Changes to a minibinder against a glyoxalase-like protein

The starting design was a 74-residue minibinder set against a glyoxalase-like domain-containing protein from Actinomycetes. Every structure and effect reported here came from computational prediction, not measurement.

Target sequence: MILSRLSGAGSGFQTHFIAYRPGIDCHQPEALADFWCAALGFAVIERTAEFVSIGSPALRGEGGLMRSAGEGSGTPILTFARVPEGKGVKNRLHLDLTPHGVSQEEEVRRLIILGARPIDIGQGIQEWVVMADPEGNEFCVLPDR

Starting binder sequence: GLYDIHIRIEDLTFAEVKEILRSLQAEGYEVPLEELAREFSDDDPVYEIYIYPEDGELYVELYTDKGYYKFRVR

Predicted structure:
Amino acid sequence: MILSRLSGAGSGFQTHFIAYRPGIDCHQPEALADFWCAALGFAVIERTAEFVSIGSPALRGEGGLMRSAGEGSGTPILTFARVPEGKGVKNRLHLDLTPHGVSQEEEVRRLIILGARPIDIGQGIQEWVVMADPEGNEFCVLPDR
Amino acid sequence: GLYDIHIRIEDLTFAEVKEILRSLQAEGYEVPLEELAREFSDDDPVYEIYIYPEDGELYVELYTDKGYYKFRVR
């Protein structure tokens, strides 16, 4: 079970070990997927009883879980998988986000409105902002480009 | 997209890195797995792996106590 060792408790969804298709163990896959869709501008591309996958809206309905030479977005597919009740496992996966066309400060403010929060994990004064999503998964917003 | 997105995974063993790299191989990418496996044992720590696209290519970076490794996976 390759995916289970990186995302916590066991999983049979092997495509989540593909470099650009990370799996994220969580308690409320649909709610967490909604947050990340709004945050990244993604859409739900696949849903089962066990997981929700999100990615670029351009991937919807076109075999969006498949890597292909025609995949044009260059963005990852994120899969949110439910873990058993009360199981607290920190995901070791981190997204580093560099904003385009909007300042870092504006994006941090928008993400807070969506339900994220800035956190202090001992990083000190840095150019990036460390944040937590609604389930406490850490991610970073880098300076805009 | 709204962002350039880099995937970072922390606090791995080399066995877990191999699973990620084998997953890339299964999708048709060429990765230097044999070369890396000559330098690492399964229980060796890997502090961070980064995976991201740049200029139409996919890159992997490894930060380990044995050094820094960066390669294109194509």

The binder's first strand ran alongside the target's Arg92 to His100, joined to it by backbone hydrogen bonds. From this strand, Tyr3, Ile5, Ile7 and Ile9 reached a largely hydrophobic surface that included the target's Leu40, Leu97, Pro76, Tyr20 and Leu93. The binder's first helix lay over the target's Phe17 and Ala19. Each round was built on the current lead, at first this design, and compared with it.

Round 1 combined Y3D and E27F, and the binder was predicted to be on par with the current lead. Tyr3 had rested against the target's Leu40, Leu97, Thr98, Pro99 and Glu107, hydrogen bonding to the last, whereas Asp3 touched only His100. Phe27 traded a backbone hydrogen bond to the target's Arg67 for packing against Ala19 and Arg21. The pose shifted, and losses and gains may have cancelled. Neither change was kept.

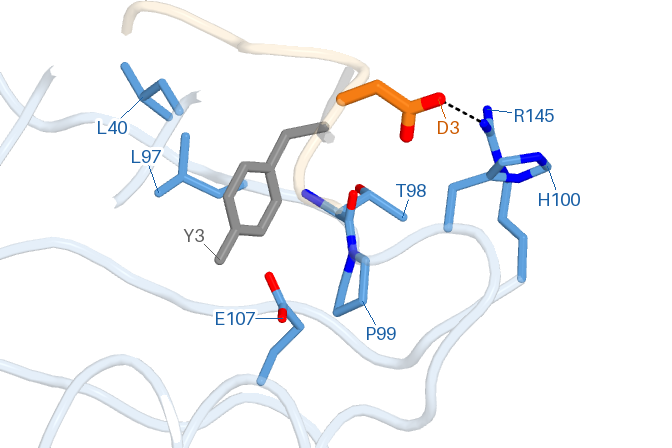
Y3D near the target's Leu40, Leu97, His100 and Glu107, with the old side chain gray, the new one orange and target residues blue. Only one of the repeated predictions is pictured each time, with dashes for its possible hydrogen bonds; the description keeps to bonds found in a majority of the models.

In round 2, Y29R was expected to leave binding as it was. Tyr29, in a binder loop, had only grazed the target's Arg67, while arginine hydrogen bonded to the backbone of Ala69. An exposed bond like this may gain little over one to water. Tyr29 stayed.

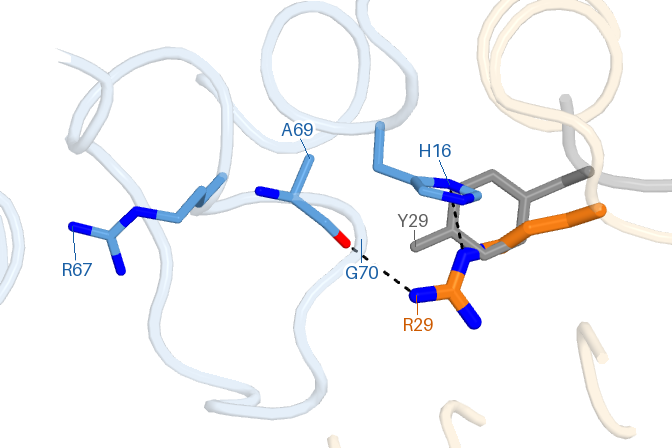
Y29R with the target's Arg67, Ala69 and Gly70.

The E19R substitution in round 3 was modelled as neutral for affinity. Glu19, on the first helix, had just brushed the target's Phe17, and arginine found no lasting partner. The charge reversal probably lay too far out to matter, and it was dropped.

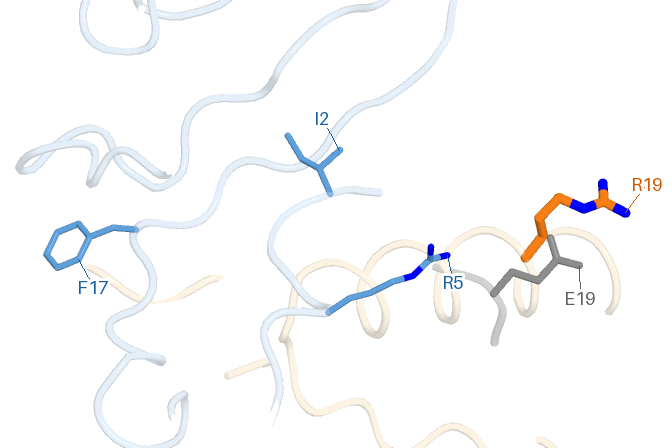
E19R with the target's Ile2, Arg5 and Phe17.

When Y3N and I7E were introduced together in round 4, predicted binding declined sharply. The variant could not be placed reliably, so its contacts were unknown. Ile7 had sat among the target's Tyr20, Pro22 and Leu93, where burying a carboxylate would be costly. That made I7E the likelier cause, given that round 1 had tolerated losing Tyr3, but neither change was tested alone. Both were discarded.

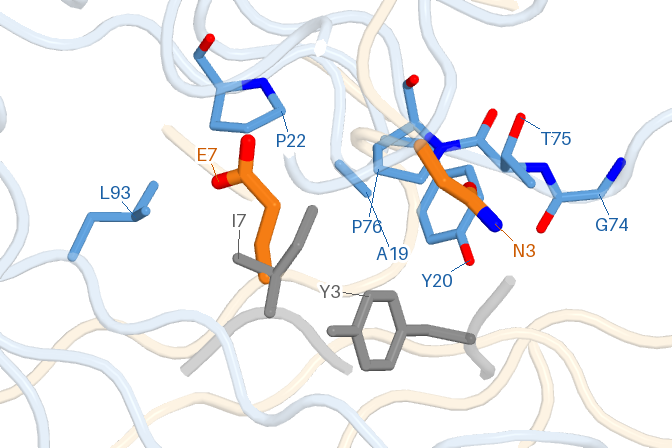
Y3N and I7E laid onto the earlier design's pose, with the target's Tyr20, Pro22, Pro76 and Leu93.

With R8S and E16T in round 5, computed binding weakened greatly. Arg8 had contacted the target's His94 and formed a salt bridge with Asp96, and Glu16 had formed another with the target's Arg92. Short, uncharged side chains could replace neither bridge, and serine is also a modest strand former. No trustworthy pose emerged, the cost could not be divided between the changes, and the lead stood.

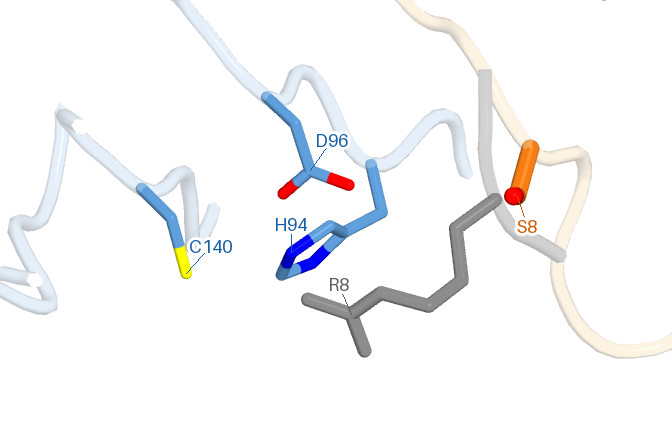
R8S with the target's His94, Asp96 and Cys140.

The I5A variant of round 6 was predicted to lose much of its affinity. Ile5 had filled the space between the target's Leu40, Pro76 and Leu97. Alanine made only glancing contacts, the pose moved, and the binder's Leu2 came away from the target's Leu40. The site appeared to need hydrophobic bulk, and Ile5 was retained.

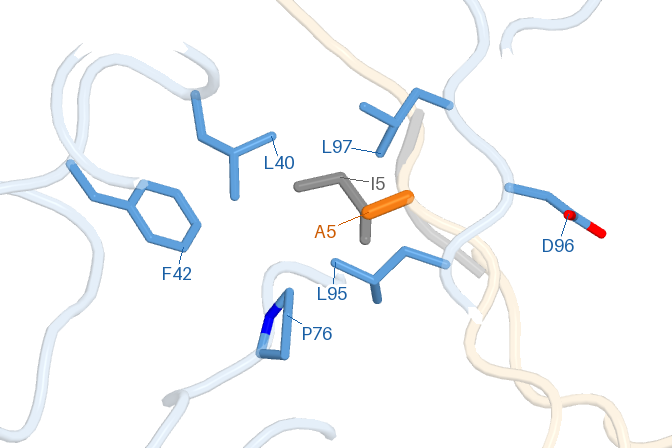
I5A among the target's Leu40, Phe42, Pro76 and Leu97.

Round 7 tested I49M, and the binder was predicted to be tighter than the current lead. Neither side chain at this second-strand position made steady contact with the target. Elsewhere, the binder's Ile9 reached the target's Leu3, Glu10 met His94, and Asp4 formed a salt bridge with Arg145. That bridge had also appeared in rounds 2, 3 and 6 without benefit, so the contacts did not clearly explain the gain. I49M was carried forward.

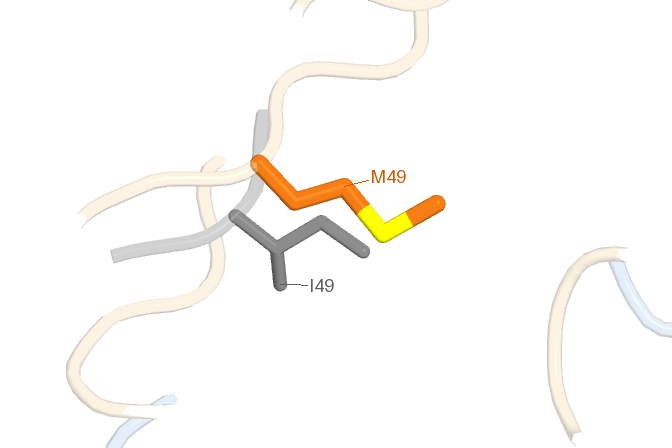
I49M, with no target residue near enough to be drawn.

In round 8, H6R was expected to improve binding. His6 had held the target's Asp96 only through the backbone. Arginine preserved that bond, lay against Asp96 and added a salt bridge to it. A long, positive side chain seemed to suit this acidic spot, and H6R joined the lead.

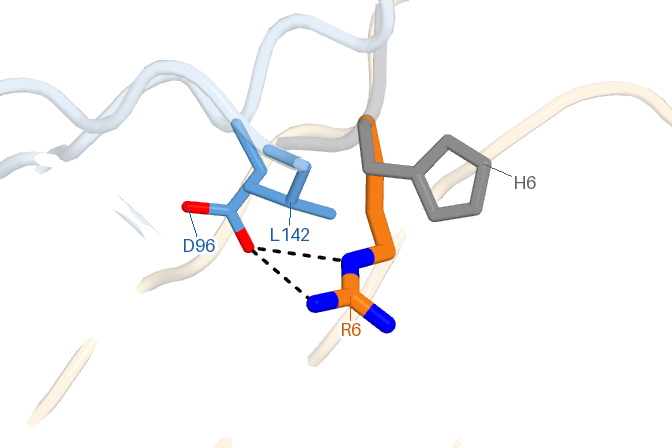
H6R with the target's Asp96 and Leu142.

The D11E substitution in round 9 had no clear effect on predicted affinity. Both residues, in the loop after the first strand, made the same backbone hydrogen bond to the target's Arg92, which an extra methylene would hardly affect. Asp11 remained.

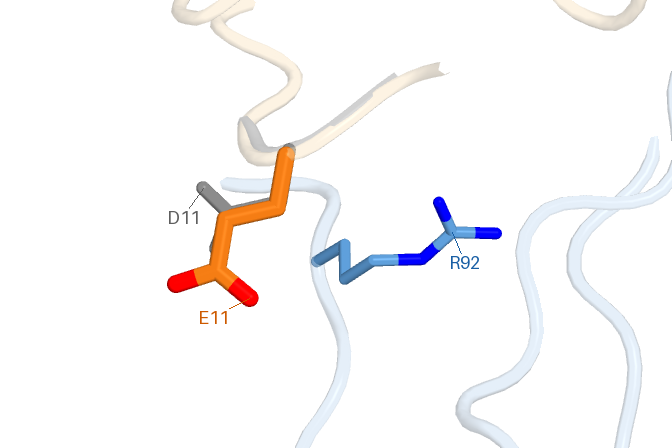
D11E beside the target's Arg92.

When R8V was introduced in round 10, modelled binding held steady, although the pose shifted. Valine kept the backbone bond and packing with the target's His94 but gave up the salt bridge to Asp96. Valine favors strands, and the binder's Arg6 now paired with Asp96, either of which might explain the contrast with round 5, as might the retained Glu16. The change was not adopted.

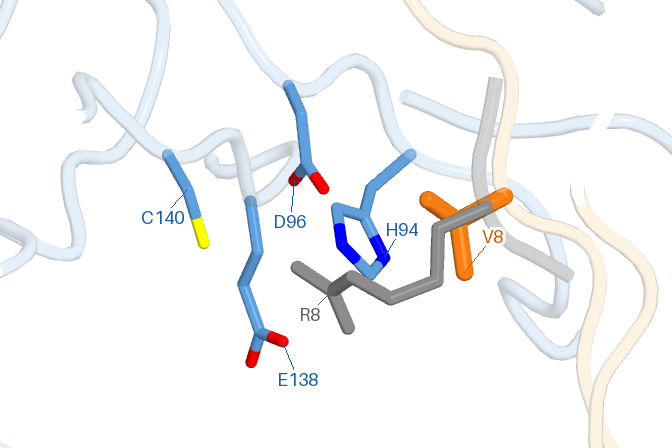
R8V with the target's His94, Asp96 and Cys140.

With R6Y in round 11, predicted binding weakened. Like the original histidine, tyrosine made only the backbone bond to the target's Asp96. The salt bridge and side-chain packing disappeared and the pose moved, suggesting that charge and reach mattered here more than bulk. Arg6 was kept.

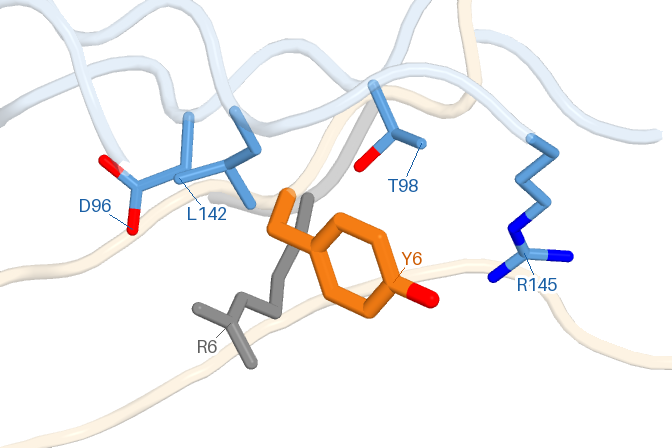
R6Y with the target's Asp96, Thr98, Leu142 and Arg145.

The L2F variant of round 12 was predicted to keep the affinity of the current lead. Phenylalanine retained leucine's contact with the target's Leu40 and its backbone bond to His100, and also reached Gly41 and Arg110. Extra surface at the binder's tip apparently added little, so Leu2 stayed.

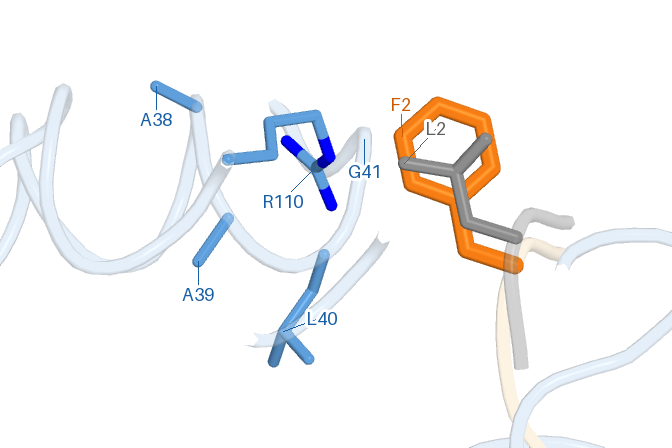
L2F with the target's Leu40, Gly41 and Arg110.

Round 13 made E10Q, leaving the binder computationally level with the current lead. Glutamine reproduced the backbone bond to the target's Arg92 and both the hydrogen bond and packing with His94. The negative charge therefore seemed unnecessary, but the lead was unchanged.

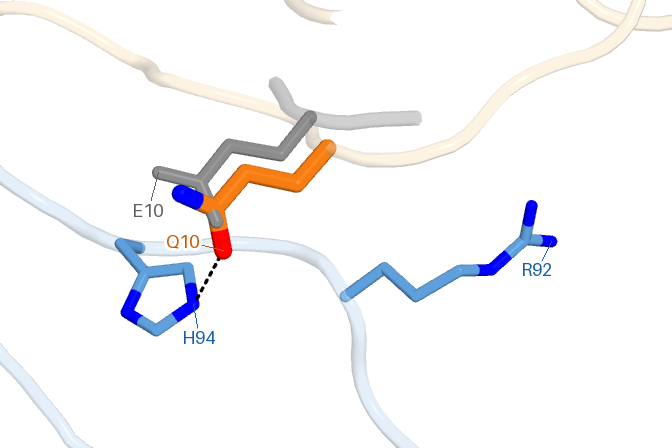
E10Q with the target's Arg92 and His94.

In round 14, L24F and F40L together were expected to improve binding. Leu24, on the first helix, had touched only the target's Ala19, while phenylalanine spanned Phe17, Ala19 and Tyr20. The binder's Ile7 and Ile51 also gained contact with the target's Phe17. Binder position 40, in a loop, had no steady target contact before or after. Fuller packing of the aromatic patch was a plausible cause, though an indirect effect of F40L could not be excluded. Both changes were carried forward.

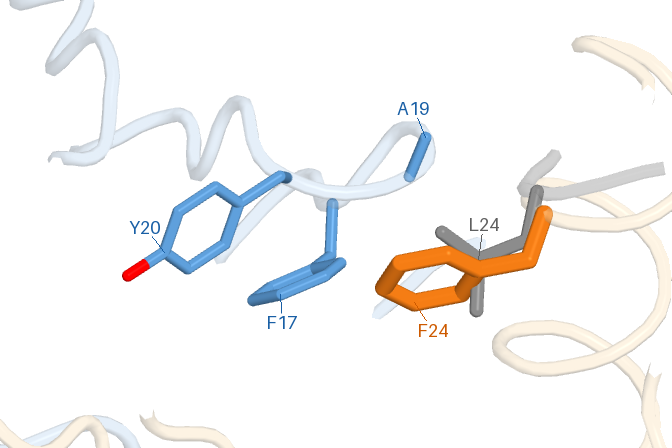
L24F against the target's Phe17, Ala19 and Tyr20.

The Y3V substitution in round 15 was computed to be neutral for affinity. Valine touched only the target's Thr98, losing tyrosine's broad packing and its hydrogen bonds to Glu107 and Arg110. As in round 1, those contacts seemed to contribute less than their extent suggested. Tyr3 was left in place.

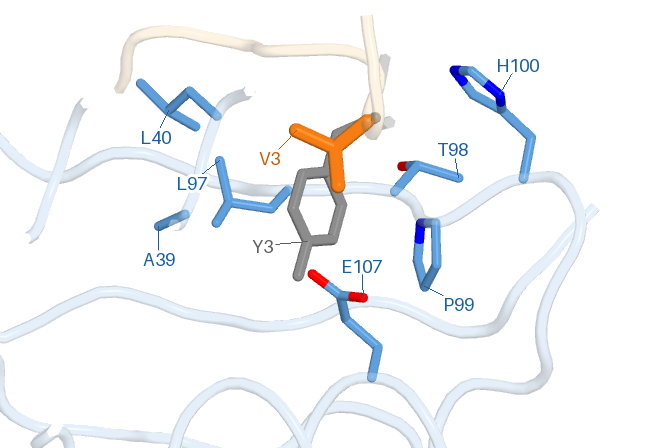
Y3V with the target's Leu40, Thr98, Pro99 and Glu107.

When L2A was introduced in round 16, predicted binding held steady. Alanine lost contact with the target's Leu40 but maintained the backbone bond to His100. Together with L2F, this suggested that side-chain size mattered little here. The change was set aside.

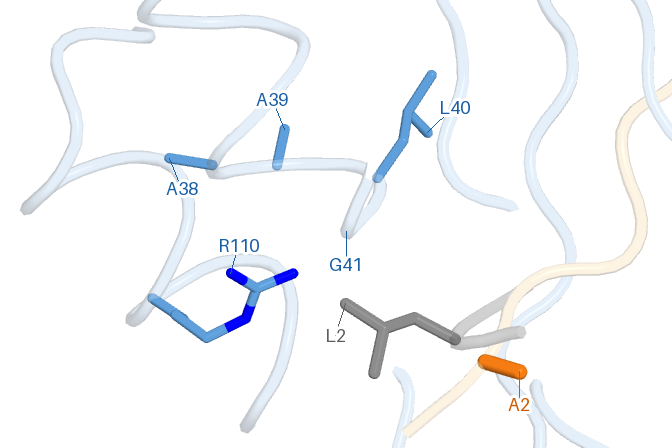
L2A with the target's Ala39, Leu40 and Arg110.

With E27A in round 17, modelled binding stayed about the same. In the current lead, Glu27 lay against the target's Ala19 and formed a salt bridge with Arg21, whereas alanine only skimmed Phe17, Ile18 and Ala19. The bridge was probably worth little at the edge of the interface. Glu27 was retained.

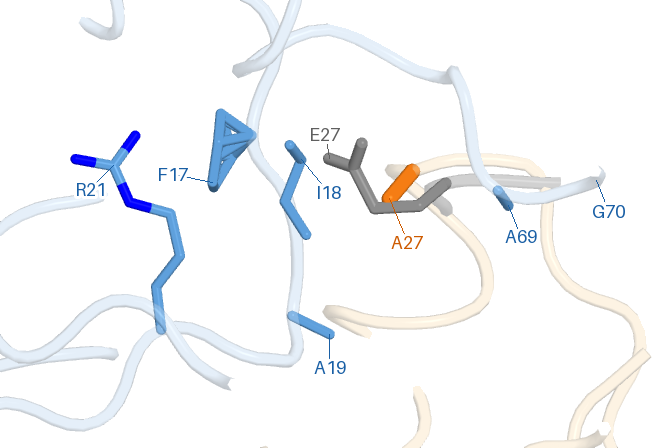
E27A with the target's Phe17, Ile18, Ala19 and Arg21.

The best design overall carried H6R, L24F, F40L and I49M. It was predicted to bind far better than the starting design, with a confidently modelled interface.

Final binder sequence: GLYDIRIRIEDLTFAEVKEILRSFQAEGYEVPLEELARELSDDDPVYEMYIYPEDGELYVELYTDKGYYKFRVR

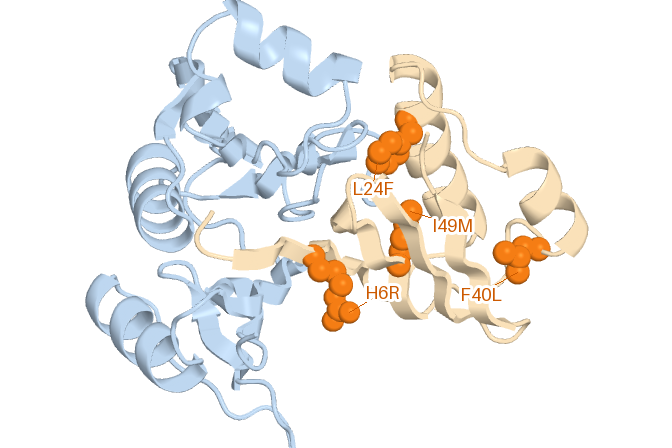
The final complex, with the target pale blue, the binder pale orange and the side chains that differ from the start as orange spheres.

The predictions favored a binder strand paired along the target's Arg92 to His100, with a bulky hydrophobic residue at binder position 5 against the target's Leu40, Phe42, Pro76 and Leu97. Isoleucines at 7 and 9 continued that face toward the target's Leu93 and Phe17. Arginine was preferred at binder position 6, opposite the target's Asp96. Phenylalanine at 24, over the target's Phe17, Ala19 and Tyr20, was favored in company with the binder's Leu40, and Met49 helped without a steady contact of its own.

Binder positions 2, 3, 10, 11, 19, 27 and 29 tolerated the single changes tried, and position 8 accepted valine with Arg6 present. The predictions argued against shrinking Ile5 to alanine or replacing Arg6 with tyrosine. On the evidence of paired changes only, they also argued against a charge at position 7 and against giving up the salt bridges of Arg8 and Glu16 together.